# Editing a minibinder against TATA-box-binding protein

Target, TATA-box-binding protein: METSNITTHPTTVEQAKAFTAPGSLSFPGGAQEFAPLAPNGQVNNQQVANGNGVTPATPAATPGALVGGSGLTPTLQNIVATVNLDCRLDLKTIALHARNAEYNPKRFAAVIMRIREPKTTALIFASGKMVVTGAKSEDDSKLASRKYARIIQKLGFNAKFTDFKIQNIVGSCDIKFPIRLEGLASRHHNFSSYEPELFPGLIYRMIKPKIVLLIFVSGKIVLTGAKVREEIYQAFEMIYPVLQDFRKV

Starting binder, 63 residues: DEEEEEAEEIIRFELRKLRNSESETDKDIGFFFKYFIRLFKDRMSSKELVFEMLALIEVLKKL

A model of the two together, with the target as the first chain:
């Protein structure tokens, strides 16, 4: 009986034990000294080298923009952050007096609060710890977190805004072509978990940057586990040539 | 500790919401997170798993 890796009623689930091996050279394109792709010279090189424009103009290098060799930039989709309000909270009081707050201690030990701008959700604990989700940029995540702290202050608590930390950034990209997931999983078996009868996507555990990718047959890619947005961009640029190698005809 | 207990409570709450939803997409996402947690429980703390779950739920609904 497979115990720790299977929690559902699987038919042919393969657990991705391939991520059990720690390694700094898990992916050759991950060498840190190779970040010159970030200066965007490769994008200009493609235009110059290919002469793809019927216009012979040589474009200037993209000034500081991070458009990698793929020509695609993942979209940031969600950010999870934490804040310490640094005071104990009476959650029943918060639920009674705050608009757009839910609290059912029989089901969940936190107040669930929402604001519309930035559109986010906060989980607020009696310890004063707060988790904020739903923002699509780092600035919006911090802005929303401050607004929640202010709401708690206005209710009479001695809440402070401390230890704000971005804990996870999720991005996505649609590469617009389908992918042979079984082939990818076979060649990259040490990094891949693919069991389509349980989950239609391939779970790819990139070691450097440390990013988990969800790769779908459709060409939709989800990237998660980043602490800074650059990890999303870097992971996408590293996976893109692999995806091209397995383009489904 | 208190942070780990809070994290585990978040995981249970979110999985229960997905399991009890009338949406087949939400049930499929719940299945995914049970699988994801089993894959990563020896590699991620409960806090890290919470942060992955909270970050992914709404993104996966859009797929």
């Amino acid at each position: 009986m497979e115990t720790s890796n299977i929690t559902t009623h699987p038919t042919t689930v393969e657990q991705a034990k391939a991520f059990t091996a720690p390694g700094s050279l898990s992916f050759p394109g991950g060498a840190q000294e190779f970040a010159p792709l970030a200066p965007n010279g490769q994008v200009n090189n493609q235009q110059v080298a290919n002469g793809n424009g019927v216009t012979p103009a040589t474009p200037a290098a993209t000034p500081g923009a991070l458009v990698g060799g793929s020509g695609l930039t993942p979209t940031l989709q969600n950010i999870v952050a934490t804040v310490n309000l640094d005071c104990r909270l009476d959650l029943k009081t918060i639920a009674l007096h705050a608009r757009n707050a839910e609290y059912n201690p029989k089901r969940f030990a936190a107040v669930i609060m929402r604001i519309r701008e930035p559109k986010t959700t906060a989980l607020i604990f009696a310890s004063g710890k707060m988790v904020v989700t739903g923002a699509k940029s780092e600035d919006d995540s911090k802005l929303a977190s401050r607004k929640y702290a202010r709401i708690i202050q206005k209710l009479g608590f001695n809440a402070k805004f401390t230890d704000f930390k971005i804990q996870n950034i999720v991005g996505s990209c649609d590469i617009k072509f389908p992918i042979r997931l079984e082939g990818l999983a076979s060649r990259h078996h040490n990094f891949s978990s693919y069991e389509p009868e349980l989950f239609p996507g391939l779970i790819y555990r990139m070691i450097k940057p440390k990013i988990v990718l969800l790769i779908f047959v459709s060409g939709k890619i989800v990237l998660t586990g980043a602490k800074v947005r650059e990890e999303i961009y870097q992971a996408f640029e590293m996976i893109y040539p692999v995806l091209q190698d397995f383009r489904k005809v | 500790d208190e942070e780990e207990e809070e994290a585990e409570e978040i995981i249970r709450f979110e999985l229960r919401k997905l399991r009890n939803s009338e949406s087949e997409t939400d049930k499929d996402i719940g299945f995914f997170f049970k699988y994801f947690i089993r894959l990563f429980k020896d590699r991620m703390s409960s806090k890290e798993l919470v942060f992955e779950m909270l970050a992914l739920i709404e993104v996966l609904k859009k797929l």

The binder's three helices lie against the target's strands and neighbouring loops. This target surface has hydrophobic patches around F108 and F199, polar N78 and N168, and basic residues including R107 and R205. All structures and binding changes here are computed predictions, not measurements.

Each candidate edits the working design, the best so far. Target residues are labelled as such; all others are the binder's.

## F to M at position 32, A to R at position 55

Problem: F32 rests on target F199 and L214. A55 touches target N168, and its backbone hydrogen-bonds to target N78. How do methionine and arginine fare?

Solution: Predicted binding is far weaker, so the starting design stays. No reliable pose emerges. Arginine may be too large for alanine's place, though losing the ring at 32 could also matter.

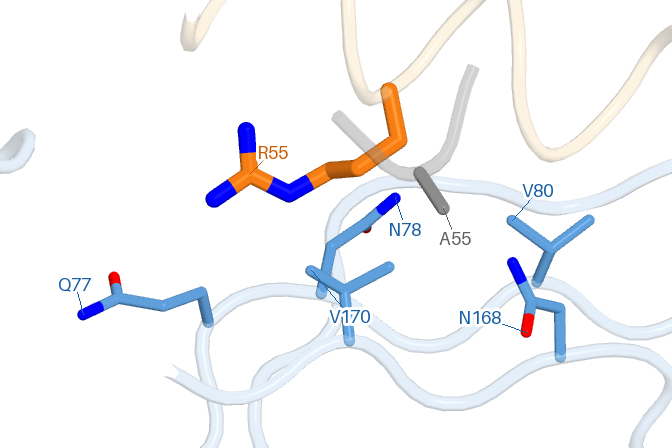
A to R at position 55 near target N78 and N168, with the old side chain gray, the new orange and target residues blue. In every panel, a dashed line is a polar contact in that particular model; the description keeps to bonds found in a majority of the models.

## E to M at position 2, I to K at position 10

Problem: In the first helix, E2 forms a salt bridge with target R88, while I10 nestles against target F108, L123 and F125. What follows from replacing both?

Solution: The candidate is predicted to bind far more weakly and is dropped. Its placement is uncertain, but burying a charged lysine among hydrophobic groups is probably costly.

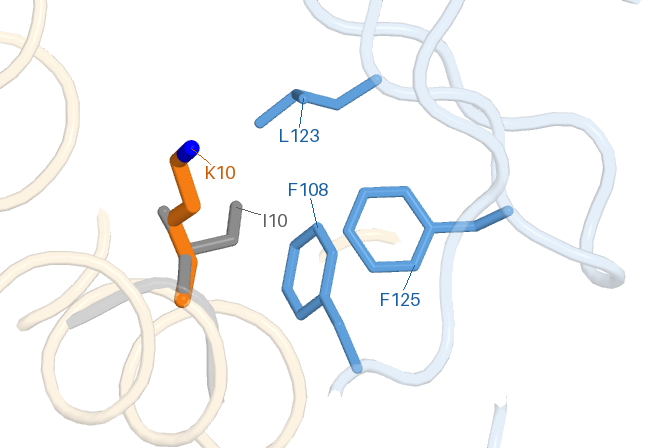
I to K at position 10, overlaid on the earlier pose, with target F108, L123 and F125.

## R to D at position 16, E to Q at position 52

Problem: R16 hydrogen-bonds to the backbone of target R107, and E52 to target N168 and T224. What does changing these charges do?

Solution: The modelled interaction gets stronger, and both edits are kept. In a shifted pose, D16 has no lasting contact, R12 takes over its backbone bond, and Q52 still bonds to target T224. Less positive charge near the target's arginine may help, as may the easier burial of a neutral amide.

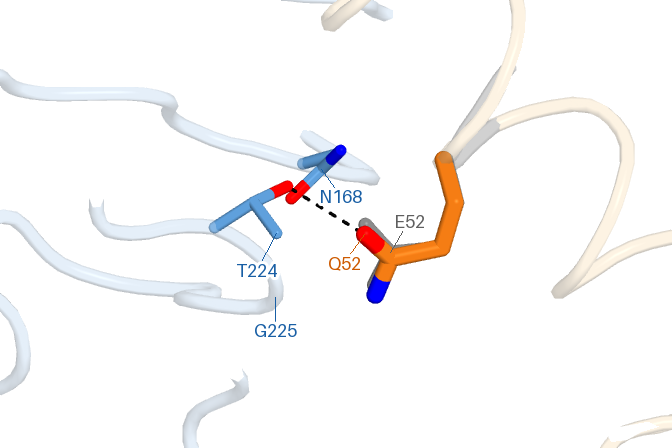
E to Q at position 52, with target N168, T224 and G225.

## F to Y at position 13, K to N at position 62

Problem: F13 lies against target F108 and I112, and K62 sits near target K136. How does predicted binding respond?

Solution: It is stronger, and both edits carry forward. Y13 adds contact with target R107, R12 loses its backbone bond, and N62 has no steady partner. Relieving repulsion between the lysines is a plausible reason, though the edits are not separated.

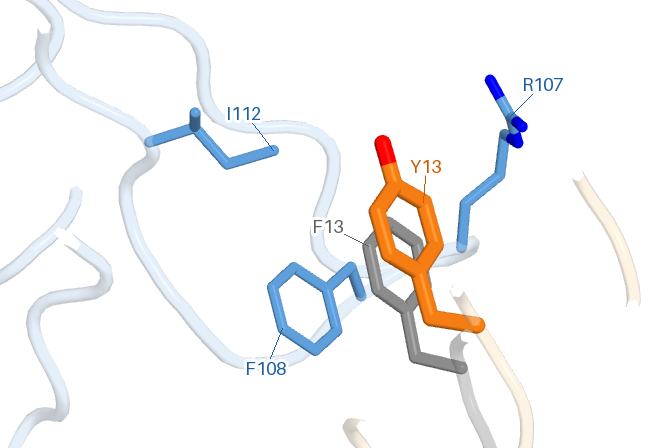
F to Y at position 13, with target R107, F108 and I112.

## E to N at position 2, R to I at position 38

Problem: E2 pairs with target R88, while R38 only grazes target E195 and L198. What happens without these two charges?

Solution: Predicted binding is weaker, and the working design stands. N2 loses the salt bridge, and I38 merely brushes target L25. Lost electrostatic attraction is the likely cost.

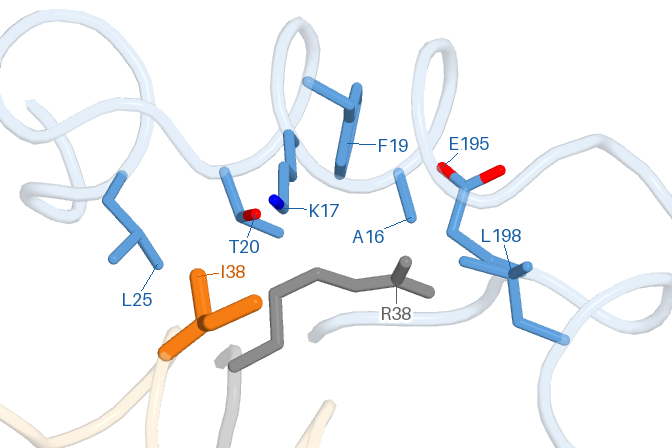
R to I at position 38, with target L25, E195 and L198.

## F to E at position 32, F to W at position 51

Problem: F32 contacts target F199 and L214; F51 covers target V80, T82 and Q167. How do an acid and a larger ring compare?

Solution: The modelled interaction gets much weaker, so neither is kept. W51 adds contacts with target V131 and N168, while E32 leaves target L214 and lies against target F199 and P200. A carboxylate probably suits this hydrophobic patch poorly, although tryptophan's bulk may contribute.

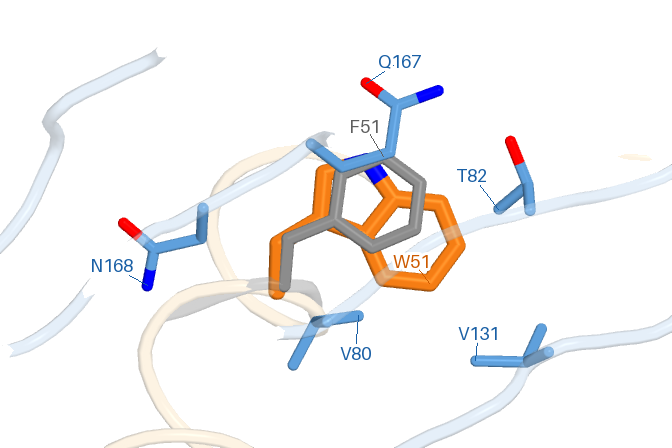
F to W at position 51, with target V80, T82, V131, Q167 and N168.

## Q to M at position 52, A to L at position 55

Problem: Q52 hydrogen-bonds to target T224, and A55 sits against target N78, N168 and V170. What does more hydrophobic surface bring?

Solution: Predicted binding is far weaker, and the candidate is set aside. There is no dependable pose to inspect, but leucine, like arginine earlier, may hold the third helix off the strands.

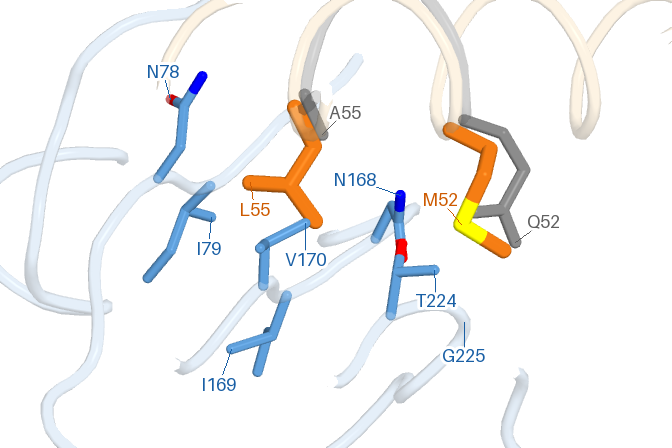
Q to M at position 52 and A to L at position 55, overlaid on the earlier pose, with target N78, N168, V170 and T224.

## E to A at position 9, Y to A at position 35

Problem: E9 touches target F108 and A109, hydrogen-bonding to the latter's backbone. Y35 spans target E195, L198, F199 and I203. What does trimming both do?

Solution: This candidate is predicted to bind much more weakly and is discarded. It cannot be placed with confidence. Alanine presumably removes packing from two helices at once, with each edit's share unknown.

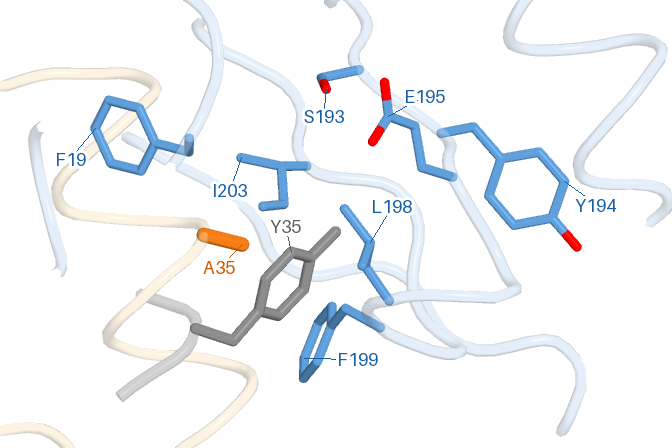
Y to A at position 35, with target E195, L198, F199 and I203.

## K to E at position 17, A to G at position 55

Problem: K17 scarcely reaches target R107, and A55's methyl group meets target N168 and V170. What comes of reversing the charge and removing the methyl?

Solution: Predicted binding is stronger, and both edits join the working design. E17 forms a salt bridge with target R107. G55 gives up alanine's packing but retains the backbone bond to target N78. The new charge pair, reduced crowding or both could explain the gain.

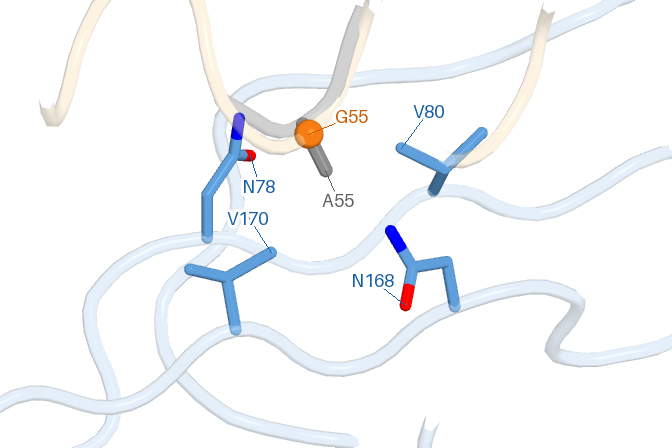
A to G at position 55, with target N78, V80, N168 and V170.

## F to Y at position 36, G to A at position 55

Problem: F36 lightly touches target V212, and G55 bonds to target N78 through its backbone. What do an added hydroxyl and methyl change?

Solution: The modelled interaction gets weaker, so F36 and G55 stay. The pose shifts, Y36 settles on target V212, and A55 and L56 reach target V170. These extra contacts do not explain the loss, though the added bulk may displace the binder.

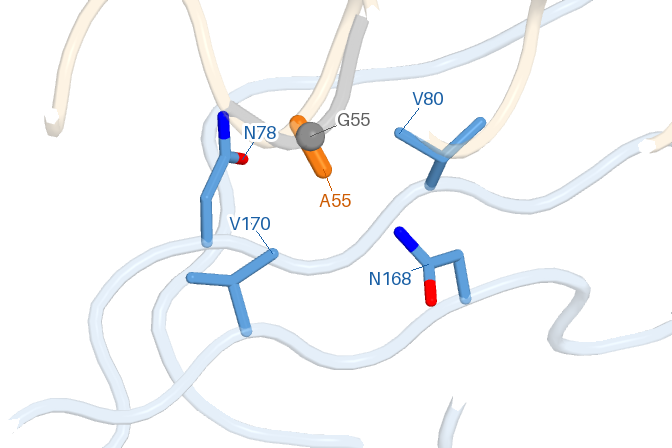
G to A at position 55, with target N78, V80, N168 and V170.

## E to D at position 6, L to F at position 39

Problem: E6 lies on target F125 and hydrogen-bonds to target S127; L39 touches target S193. How do a shorter acid and an aromatic ring fare?

Solution: The candidate is predicted to bind more weakly and is not kept. D6 loses the hydrogen bond, while F39 adds contact with target R205 and new polar contacts form elsewhere. Aspartate's shorter reach or the ring's bulk may outweigh those gains.

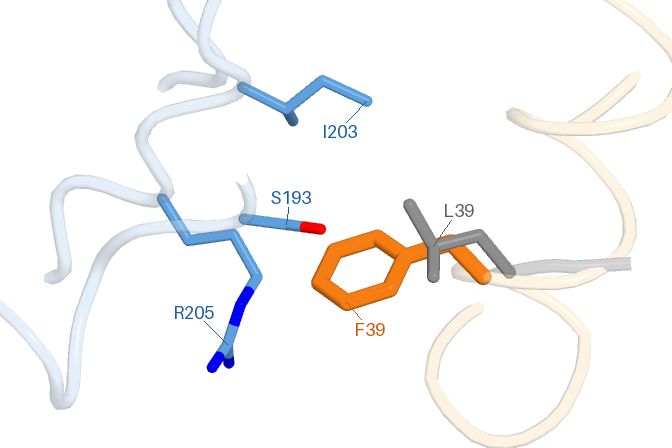
L to F at position 39, with target S193, I203 and R205.

## L to A at position 54, G to A at position 55

Problem: Both backbones bond to target N78, and L54 also fits against target L123 and T133. What happens with two alanines?

Solution: Predicted binding is much weaker, leaving the working design in place. The backbone bonds survive, but A54 loses leucine's packing, the pose moves and E2 parts from target R88. Alanine at 55 appeared earlier with a milder loss, which suggests that L54 matters.

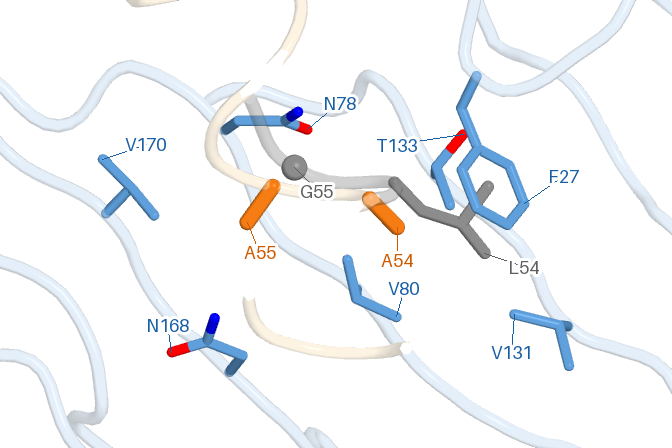
L to A at position 54 and G to A at position 55, with target N78, T133, N168 and V170.

## E to W at position 6, Y to V at position 13

Problem: E6 contacts target F125 and S127, and Y13 contacts target F108 and I112. What if one grows while the other shrinks?

Solution: The modelled interaction gets far weaker, and both edits are dropped. W6 gains target V131 but loses the hydrogen bond, V13 no longer reaches target I112, and E2's salt bridge breaks as the pose shifts. The reshaped first helix probably sits less well.

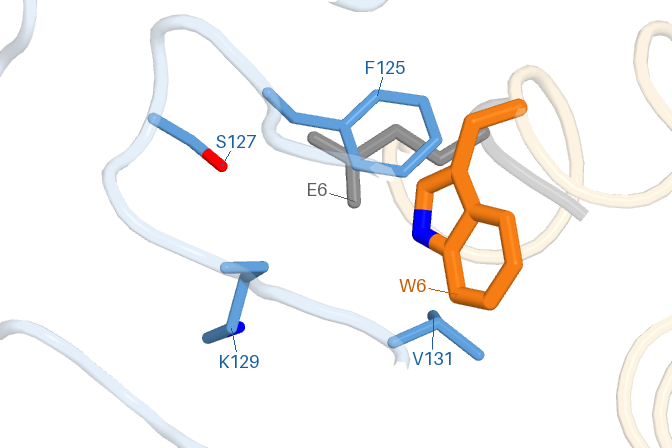
E to W at position 6, with target F125, S127, K129 and V131.

## F to Y at position 51, Q to H at position 52

Problem: F51 covers target V80, T82 and Q167, while Q52 bonds to target T224. How do two polar rings compare?

Solution: This candidate is predicted to bind more tightly and becomes the working design. The pose shifts, with Y51 retaining phenylalanine's contacts. H52 both hydrogen-bonds to target T224 and rests against it. Rings bearing polar groups may suit this partly polar surface, but neither edit is tested alone.

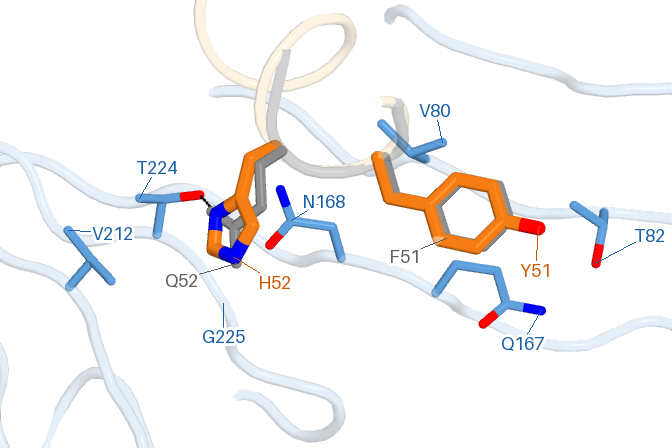
F to Y at position 51 and Q to H at position 52, with target V80, T82, Q167 and T224.

## L to D at position 39, V to F at position 59

Problem: L39 touches target S193, and V59 sits against target V170 and V222. What do an acid and a ring do here?

Solution: Predicted binding is far weaker, so neither edit survives. D39 gains a hydrogen bond to target S193 and a salt bridge with target R205. F59 leaves the two valines for target F27 and Q77, and the pose changes. The ring may not fit valine's niche, and stripping water from aspartate may also cost.

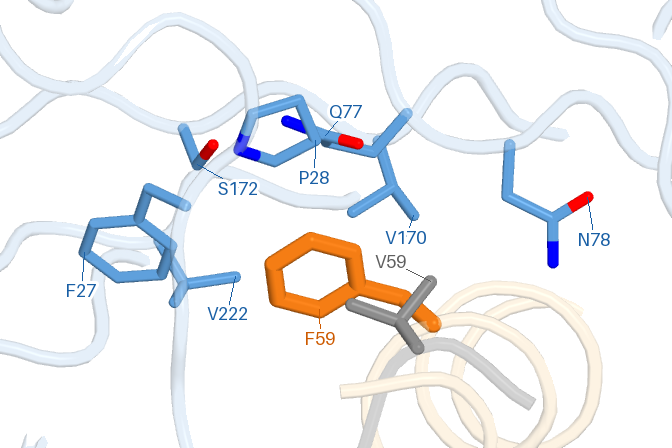
V to F at position 59, with target F27, Q77, V170 and V222.

## Y to F at position 13, R to E at position 43

Problem: Y13 lies against target F108 and I112, while loop residue R43 now has no stable contact. What follows from removing the hydroxyl and reversing the charge?

Solution: Predicted binding is about the same, and the working design stays. In a shifted pose, F13 keeps the same partners and E43 pairs with target R205. The hydroxyl seems dispensable and the salt bridge of little value, unless their effects cancel.

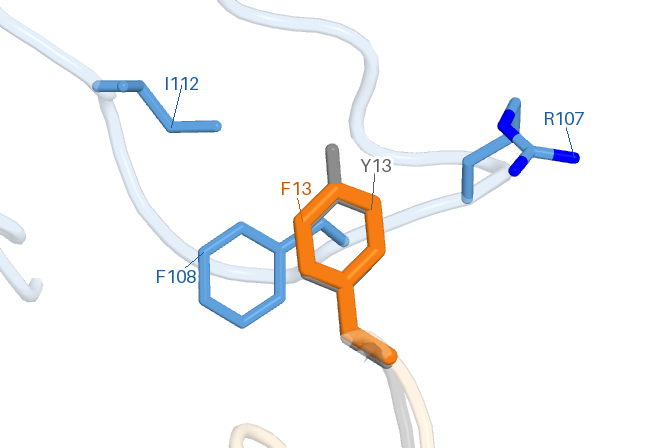
Y to F at position 13, with target R107, F108 and I112.

## E to I at position 6, Y to E at position 35

Problem: E6 meets target F125 and S127, and Y35 spans target E195, L198, F199 and I203. What if the acid moves from one site to the other?

Solution: The modelled interaction hardly changes in strength, and the edits are not adopted. I6 contacts target F125 and K129, while E35 only skims the surface. E2 trades target R88 for bonds to target S127 and K129. Either the first helix compensates or Y35 matters less than its contacts suggest.

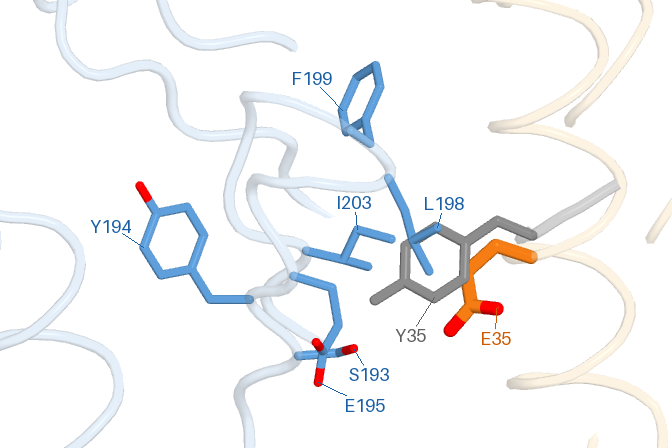
Y to E at position 35, with target S193, E195, L198, F199 and I203.

## E to S at position 3, F to N at position 40

Problem: E3 forms a salt bridge with target K129, and F40 rests on target I203, R205 and V212. How do smaller polar residues fare?

Solution: The candidate is predicted to bind about as tightly, and the working design is retained. The pose shifts, S3 has no lasting partner and N40 just grazes target R205. The contacts do not explain why these losses cost so little.

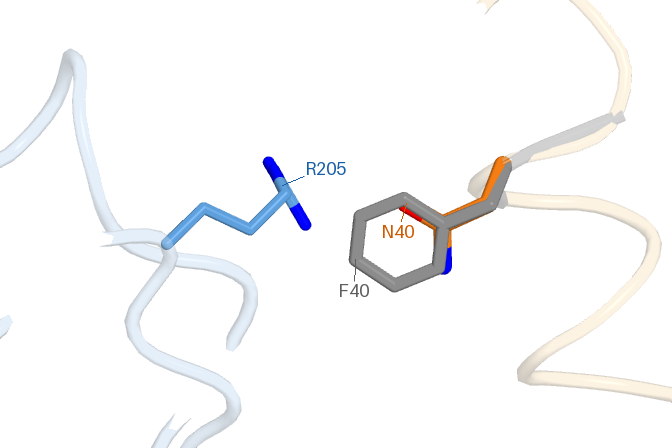
F to N at position 40, with the earlier binder overlaid on the new pose beside target R205.

## The final design and what the target wants

The best design overall is the candidate that introduces Y51 and H52: DEEEEEAEEIIRYELDELRNSESETDKDIGFFFKYFIRLFKDRMSSKELVYHMLGLIEVLKNL

It also carries Y13, D16, E17, G55 and N62, and is predicted to bind far more tightly than the start, with a confidently modelled interface.

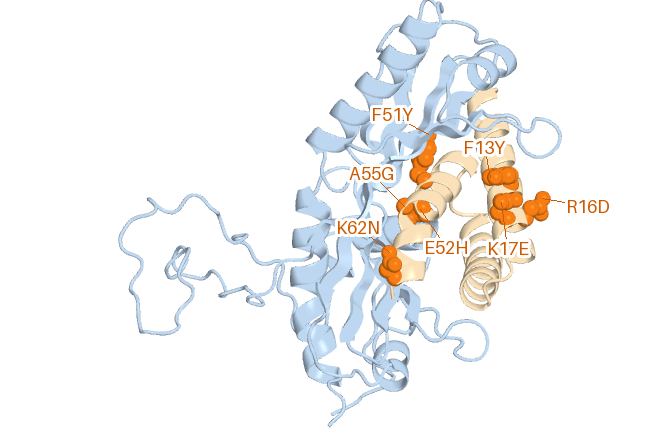
The final complex, with the target pale blue, the binder pale orange and side chains that differ from the start as orange spheres.

Because the edits come in pairs, lessons about single positions are inferences. The predictions favor a third helix that fits closely against the strands: tiny glycine at 55 beside target N78, leucine at 54 against target L123 and T133, compact valine at 59, and polar rings at 51 and 52.

On either side, they favor hydrophobic I10 and an aromatic ring at 13 against target F108, and F32 against target F199 and L214. E9 may add support through its bond to the target backbone. Near the target's basic residues, they favor acids at 2 and 17 and no positive charge at 16 or 62. Positions 3, 35, 40 and 43 appear more tolerant.

The predictions argue against bulk at 55 or 59, charge at 10 or 32, and shortening the side chains at 13 or 54. An added contact or salt bridge is no guarantee of stronger predicted binding.